Scientist: The target is a bacterial HicB family protein: MKDFLEYKDYLGSVHFNADDEIFYGKIECIDDLISFEGNTVNDLKTAFIEAVEDYIELCKEAGKPAEKSYKGSFNIRISPAIHKKAKRQAIMQGISLNQFIQQAVEQAVTYNARQI

The starting minibinder is: DDDDDDEILEIFRRVLIIAIRNPKYYIFYLRLRRRYFSSGGNGKVRAKLRRALRRALQLAAPA

Folding the sequences together gives this model.
Amino acid sequence: MKDFLEYKDYLGSVHFNADDEIFYGKIECIDDLISFEGNTVNDLKTAFIEAVEDYIELCKEAGKPAEKSYKGSFNIRISPAIHKKAKRQAIMQGISLNQFIQQAVEQAVTYNARQI
Amino acid sequence: DDDDDDEILEIFRRVLIIAIRNPKYYIFYLRLRRRYFSSGGNGKVRAKLRRALRRALQLAAPA
């Protein structure tokens, strides 16, 4: 995982704009838009931390729960044929479809990490 | 003396209109407003707000 900031289980993307000569990003994997920027790497890191803290506080003020970048829950859309095969294999293994998908994702993430 | 406070109020108004149609911008609007009033509305904050708006729209653009 490169070019990501992390604080309190939030992910922040990192970009550079040459015209403004500034680093910038947003909090990733949440529906709300929270951006941050800085003239240096240290300024960017500080701005990210402030953006996360602001987000948490503003959500409380707005009466909504703060989303986190890592929820452990997400929606997918797969072909009906793959859906049937995955459900069949989960039944044969005596596990839920969610457990089967989690195992497949764990294997894929483990494989990619070994290649870094 | 360039009165950019009218421009800042227009930026807030435009972001609020967007947030009514796209709820994901509401927290962004609240944060933008907080940062402006915390600073007392000086010219450096004005430039930062314009830049923040440009970046937010750039980052929110569909893939």

How does it sit?

Colleague: All structures and outcomes here are computed, not measured. The binder's second helix lies against the target's Leu33, Ile34 and a helix bearing Asp54 and Leu58. Its third helix reaches target Asp20, Tyr24 and Glu37. This design is our first reference.

Scientist: Take binder changes I27F, R31E and K48R. Ile27 nestles among target Ile34, Tyr55, Leu58, Cys59 and Lys64. Arg31 forms a salt bridge with target Asp54 and hydrogen-bonds to the Ser35 backbone, while Lys48 grazes target Glu37. Is recognition compromised?

Colleague: Yes, severely, the prediction says. The mutant has no reliable placement. Glutamate facing target Asp54 is a plausible cause, though the changes are confounded.

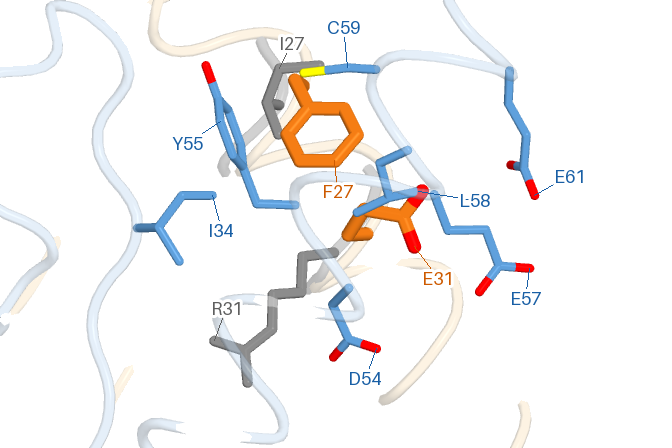
I27F and R31E, laid onto the earlier pose near target Asp54 and Tyr55, with old side chains gray, new ones orange and target residues blue. Throughout, dashed lines are the polar contacts of just the one model drawn; the description keeps to bonds found in a majority of the models.

Scientist: With F28Y and R31F, Phe28 starts against target Leu33, and Arg31 against Asp54. Weaker or stronger?

Colleague: Probably neither; predicted binding is roughly equal, so the reference stays. Binder Tyr28 hydrogen-bonds to target Ser35, and Phe31 covers target Ile34, Ala51, Asp54 and Leu58. Binder Arg35 now pairs with target Glu50 and Asp54, perhaps compensating for the lost salt bridge.

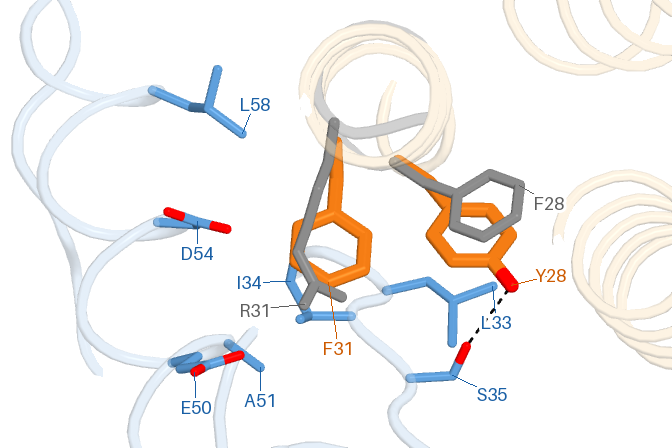
R31F and F28Y beside target Leu33, Ser35 and Asp54.

Scientist: How about K24R with K48S? Lys24 has a backbone hydrogen bond to target Leu33, and Lys48 hardly reaches Glu37. Better, worse or a tie?

Colleague: Better, as predicted, and this becomes the reference. Binder Arg24 keeps that bond and leans on target Asp31. Binder Ser48 hydrogen-bonds to target Glu37, which also gains a salt bridge from binder Arg55. Either change could be responsible.

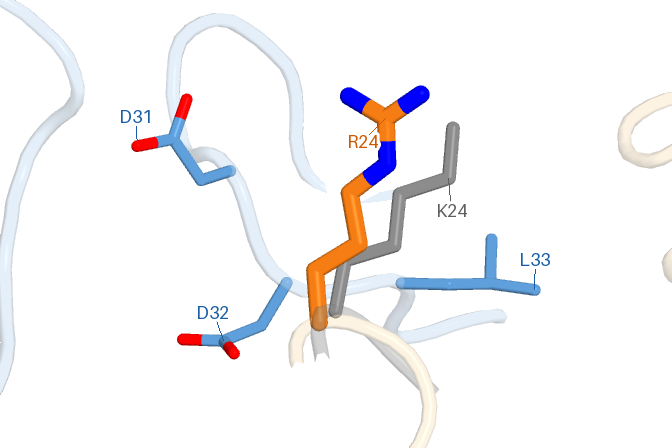
K24R beside target Asp31, Asp32 and Leu33.

Scientist: Do R24K and R31E strengthen the hold? Arg24 touches target Asp31 and Leu33, and Arg31 pairs with target Asp54.

Colleague: No, predicted binding gets much weaker. Binder Lys24 only skims the target loop, and Glu31 puts negative charge beside target Asp54. Repulsion likely contributes, alongside the reversal at position 24.

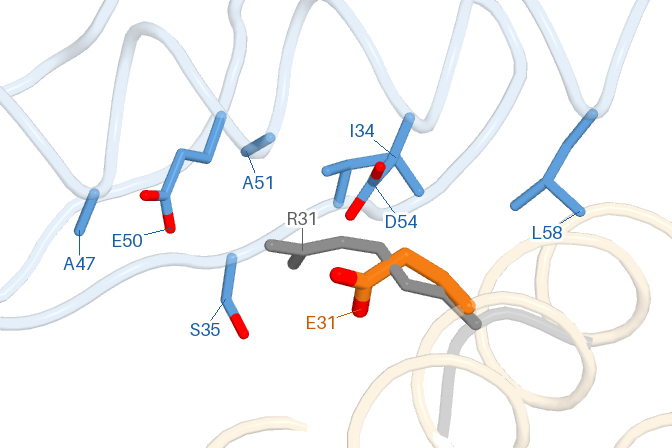
R31E near target Ser35, Glu50 and Asp54.

Scientist: F28H alone replaces the ring resting on target Leu33. Is binding increased, decreased or unchanged?

Colleague: Decreased, in the model. Binder His28 leaves target Leu33 for Ile34 and Ser35, hydrogen-bonding to the serine. That bond apparently cannot make up for a smaller, more polar ring.

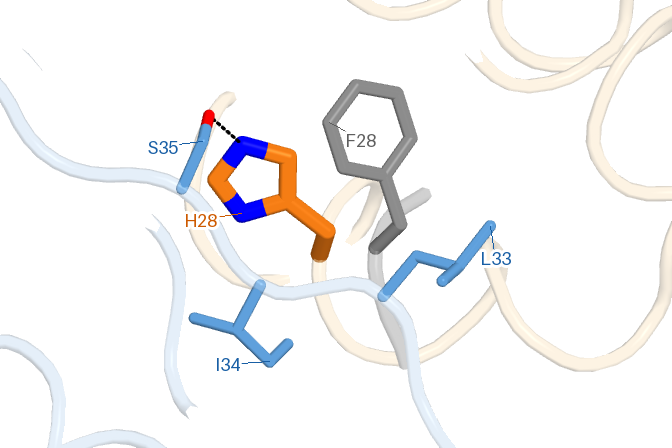
F28H with target Leu33, Ile34 and Ser35.

Scientist: In R31K with R54H, the old arginines pair with target Asp54 and Asp20, respectively. A step backward?

Colleague: Yes, predicted binding worsens sharply, and no dependable pose emerges. Lysine keeps the charge but lacks arginine's broad, flat tip for packing and hydrogen bonding. That may matter, although binder His54 could share the blame.

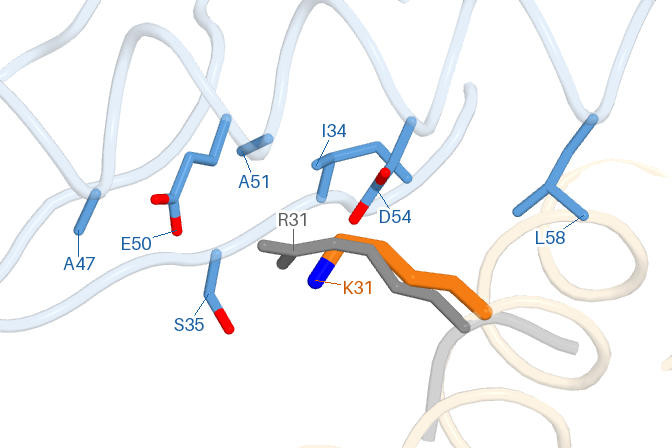
R31K near target Ser35, Ala51 and Asp54.

Scientist: Consider A52P, R54F and L59F. Ala52 brushes target Ser35, Arg54 pairs with target Asp20, and Leu59 touches target Lys26 and Leu33. Does recognition suffer?

Colleague: Yes, it is predicted to suffer greatly. Binder Pro52 grazes target Glu37, Phe54 finds no lasting partner, and Phe59 retains only target Leu33. Binder Ser48 also loses its hydrogen bond. Proline may distort the third helix, since its backbone cannot donate a hydrogen bond.

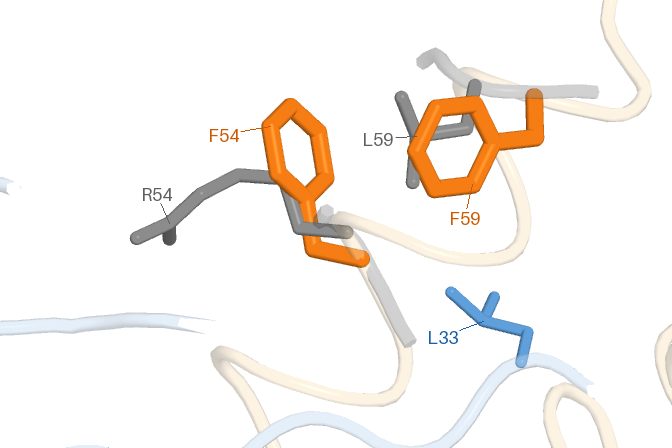
L59F and R54F with target Leu33, the old binder laid onto the new pose.

Scientist: What of I27V, R31G and R55K? Ile27 sits against target Tyr55 and Leu58, Arg31 pairs with target Asp54, and Arg55 with target Asp20 and Glu37. Weaker or stronger?

Colleague: Much weaker, most likely; the model cannot place it with confidence. All these side chains shrink, and glycine also favors helices poorly, so several causes are possible.

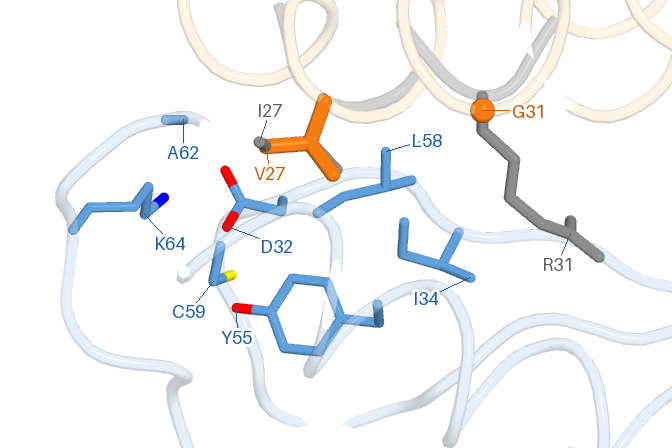
I27V and R31G near target Ile34, Tyr55 and Leu58.

Scientist: Then Y26T, L32M and A52Q. Tyr26 and Leu32 have no consistent target contact, and Ala52 just reaches target Ser35. How would you tag it?

Colleague: Better, by prediction, so all three changes enter the reference. Binder Gln52 hydrogen-bonds to target Ser35 and lies against Glu37, while Thr26 and Met32 stay off the interface. Glutamine's reach is the tempting explanation, but it isn't isolated. The gain comes despite losing salt bridges to target Asp20.

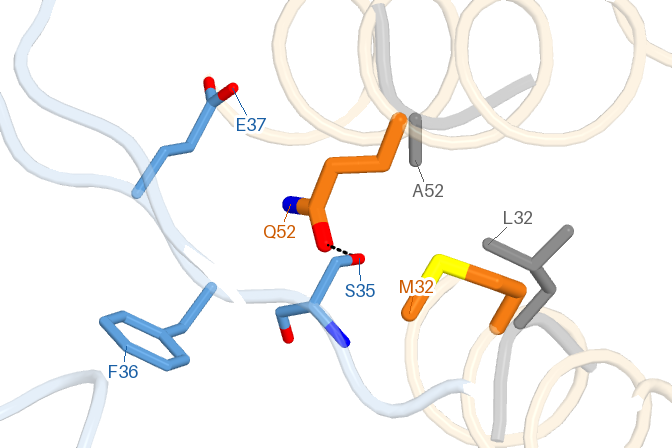
A52Q and L32M, with target Ser35, Phe36 and Glu37.

Scientist: Leu59 now rests on target Leu33. Does L59E tighten the hold?

Colleague: Yes, it strengthens predicted binding and is carried forward. Binder Glu59 forms a salt bridge with target Lys26, and binder Arg24 settles against target Asp32 and Leu33. Arg24 also comes near that lysine, so the glutamate may help by offsetting their positive charges.

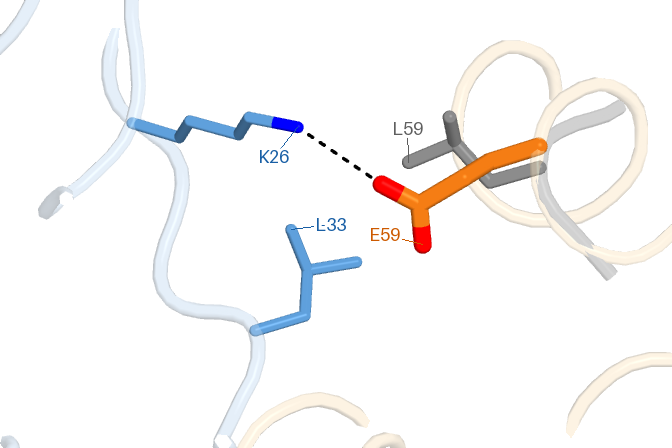
L59E with target Lys26 and Leu33.

Scientist: Classify I27F with R35L and Q58A. Ile27 occupies the patch around target Tyr55, whereas Arg35 and Gln58 have no regular target partners.

Colleague: Predicted binding is essentially unchanged, and the reference stays. Binder Phe27 trades target Ile34 for Asp32 and Ala62, while Leu35 and Ala58 remain unengaged. Binder Arg31 and Arg34 lose contact with target Leu58, perhaps cancelling any benefit from the ring.

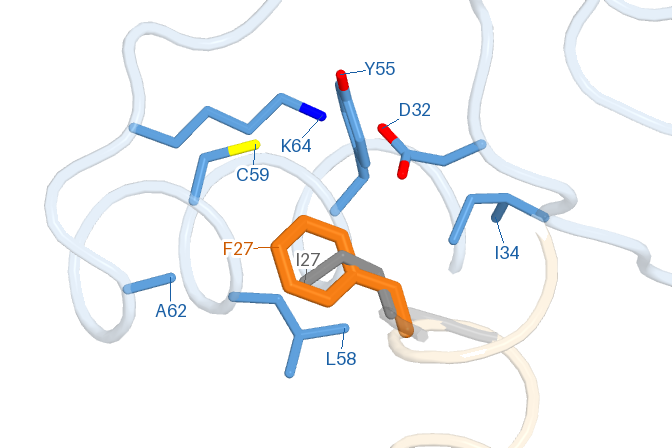
I27F among target Tyr55, Leu58 and Ala62.

Scientist: Would Y25F, I27T and R51P set us back? Tyr25 touches target Leu33, Ile27 the Tyr55 patch, and Arg51 target Asp20 and Glu37.

Colleague: Yes, modelled binding falls a long way. Binder Phe25 keeps target Leu33, but Thr27 loses target Cys59 and Lys64, and Pro51 cannot form the Glu37 salt bridge. A polar group in a greasy patch and a helical proline are both suspects.

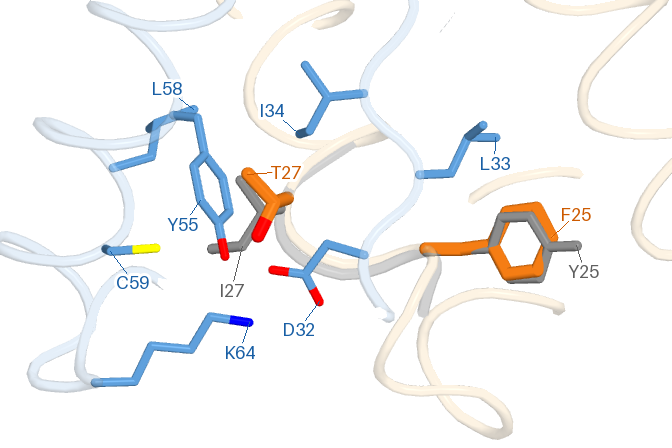
I27T and Y25F near target Leu33, Tyr55 and Cys59.

Scientist: Next come R24Y, I27L and K44R. Arg24 lies along target Asp31 to Leu33, Ile27 meets the Tyr55 patch, and Lys44 skims target Asn39. Is recognition compromised?

Colleague: No, it is predicted to be about the same, and nothing is kept. Binder Tyr24 preserves the backbone bond, Leu27 still covers target Tyr55 and Leu58, and Arg44 has no stable contact. Position 24 apparently can manage without a positive charge.

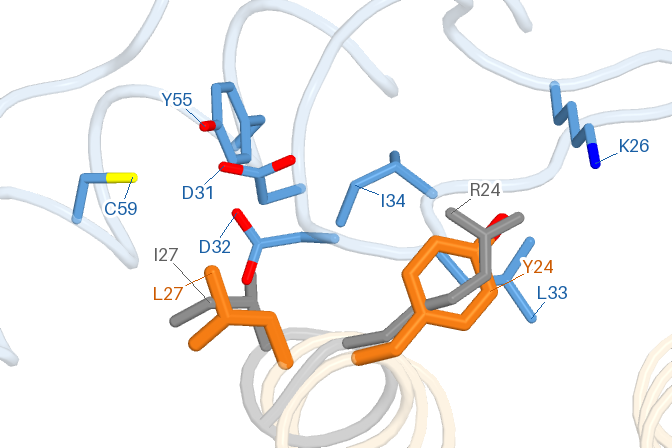
I27L and R24Y near target Asp31, Leu33 and Tyr55.

Scientist: On the current reference, Phe28 still contacts target Leu33. Does F28H bind weaker or stronger here?

Colleague: Weaker, the model suggests. Binder His28 stays on target Leu33 this time, but binder Arg24 loses its packing against Asp32 and Leu33. Histidine falls short in both backgrounds, suggesting a preference for a more hydrophobic ring.

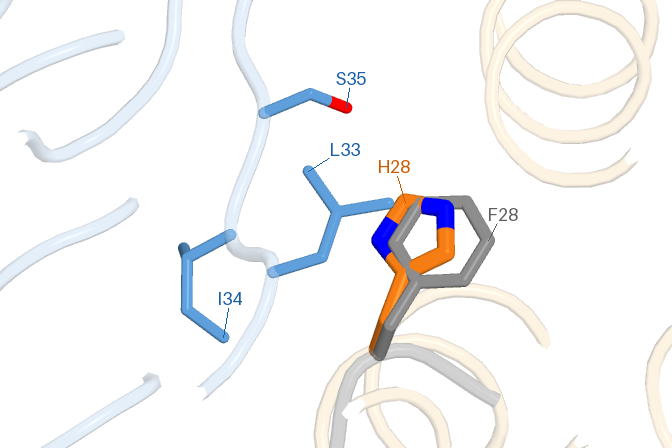
F28H beside target Leu33, Ile34 and Ser35.

Scientist: And I27F by itself, where isoleucine contacts target Ile34, Tyr55, Leu58, Cys59 and Lys64? Better, worse or tied?

Colleague: A predicted tie, so isoleucine stays. Binder Phe27 again reaches target Asp32 and Ala62, while the neighboring arginines lose target Leu58. The patch seems to accommodate extra bulk without rewarding it.

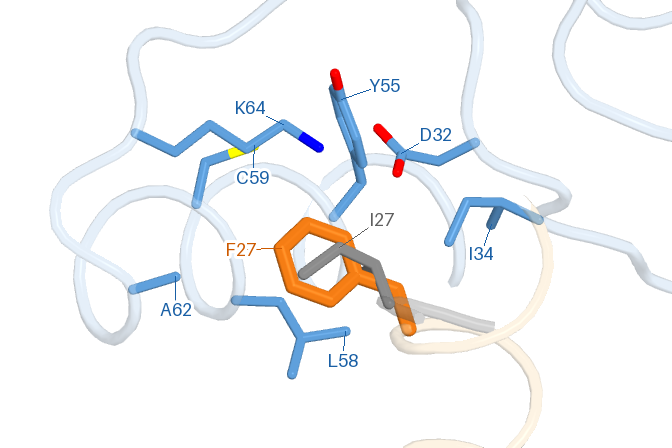
I27F with target Asp32, Tyr55 and Ala62.

Scientist: Do R24E, L30Y and R31Q improve the grip? Arg24 follows the target's Asp31 loop, Leu30 grazes target Leu58, and Arg31 pairs with target Asp54.

Colleague: No, the computed grip is far weaker. Binder Gln31 keeps the bond to the target Ser35 backbone but loses Ala51, Asp54 and Leu58. Binder Glu24 keeps its backbone bond but brings negative charge to an acidic loop, and Tyr30 hardly engages. Lost packing and mismatched charge could both contribute.

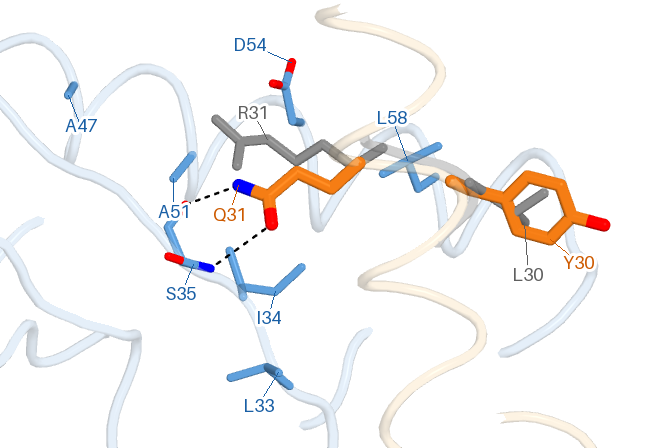
R31Q and L30Y near target Ser35, Asp54 and Leu58.

Scientist: Now classify R24V, F28T and R34K. Arg24 and Phe28 both touch target Leu33, and Arg34 pairs with target Glu57 and Glu61.

Colleague: Greatly decreased, according to the prediction. Binder Val24 and Thr28 hydrogen-bond to the target Leu33 backbone but no longer pack against that residue. Binder Lys34 shifts to target Asp54 and Glu57. Uncovering the leucine may be costly, and valine and threonine suit helices poorly.

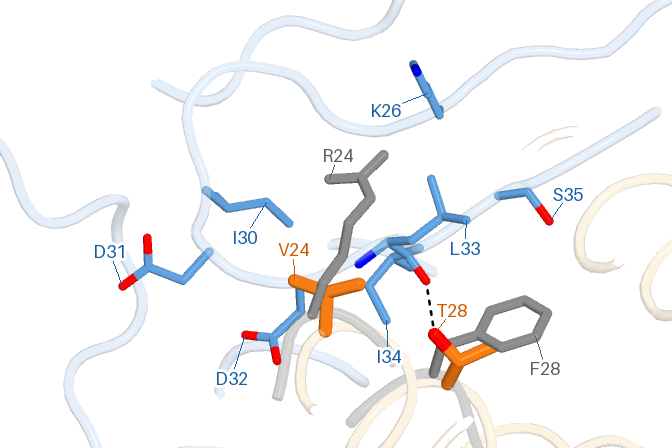
R24V and F28T around target Asp31, Leu33 and Ile34.

Scientist: Lys44 has only a glancing contact with target Asn39. Would K44H be a step backward?

Colleague: No, the prediction is more like standing still. Binder His44 makes no persistent contact, so this position probably contributes little.

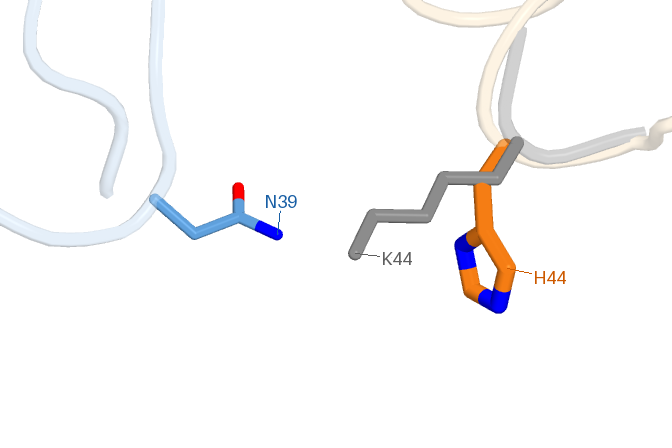
K44H with target Asn39.

Scientist: Which design comes out best overall?

Colleague: The reference carrying K24R, Y26T, L32M, K48S, A52Q and L59E. It has a confidently modelled interface and is predicted to bind far better than the start: DDDDDDEILEIFRRVLIIAIRNPRYTIFYLRMRRRYFSSGGNGKVRASLRRQLRRALQEAAPA

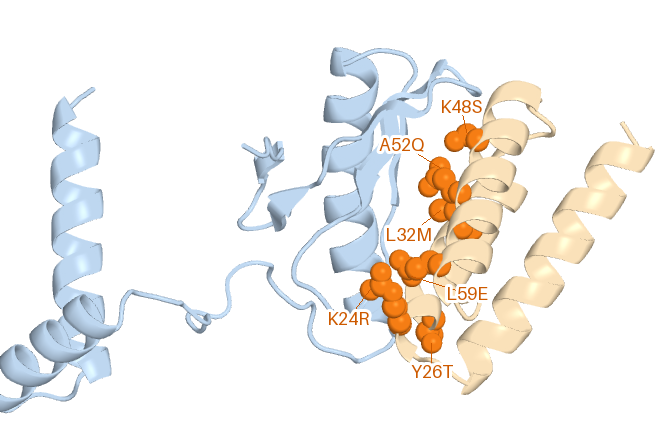
The final complex, with the target pale blue, the binder pale orange and side chains that differ from the start as orange spheres.

Scientist: So what does this target want?

Colleague: The predictions favor a sizeable hydrophobic residue at binder position 27, against target Tyr55 and Leu58, and hydrophobic rings at 25 and 28, on target Leu33. Binder Arg31 supplies both packing and a partner for target Asp54; phenylalanine matches it only in a mutant that also has Tyr28. Binder Arg24 lines the acidic loop, and Arg34 meets target Glu57 and Glu61.

On the binder's third helix, they favor polar Ser48 and Gln52, with Arg51 and Arg55, around target Ser35 and Glu37. Glu59, facing target Lys26, is the only gain traced to a single change.

They disfavor histidine at binder position 28. Less certainly, because the changes come in combinations, they argue against acids at 24 or 31, lysine, glutamine or glycine at 31, smaller residues at 27, and proline within the third helix.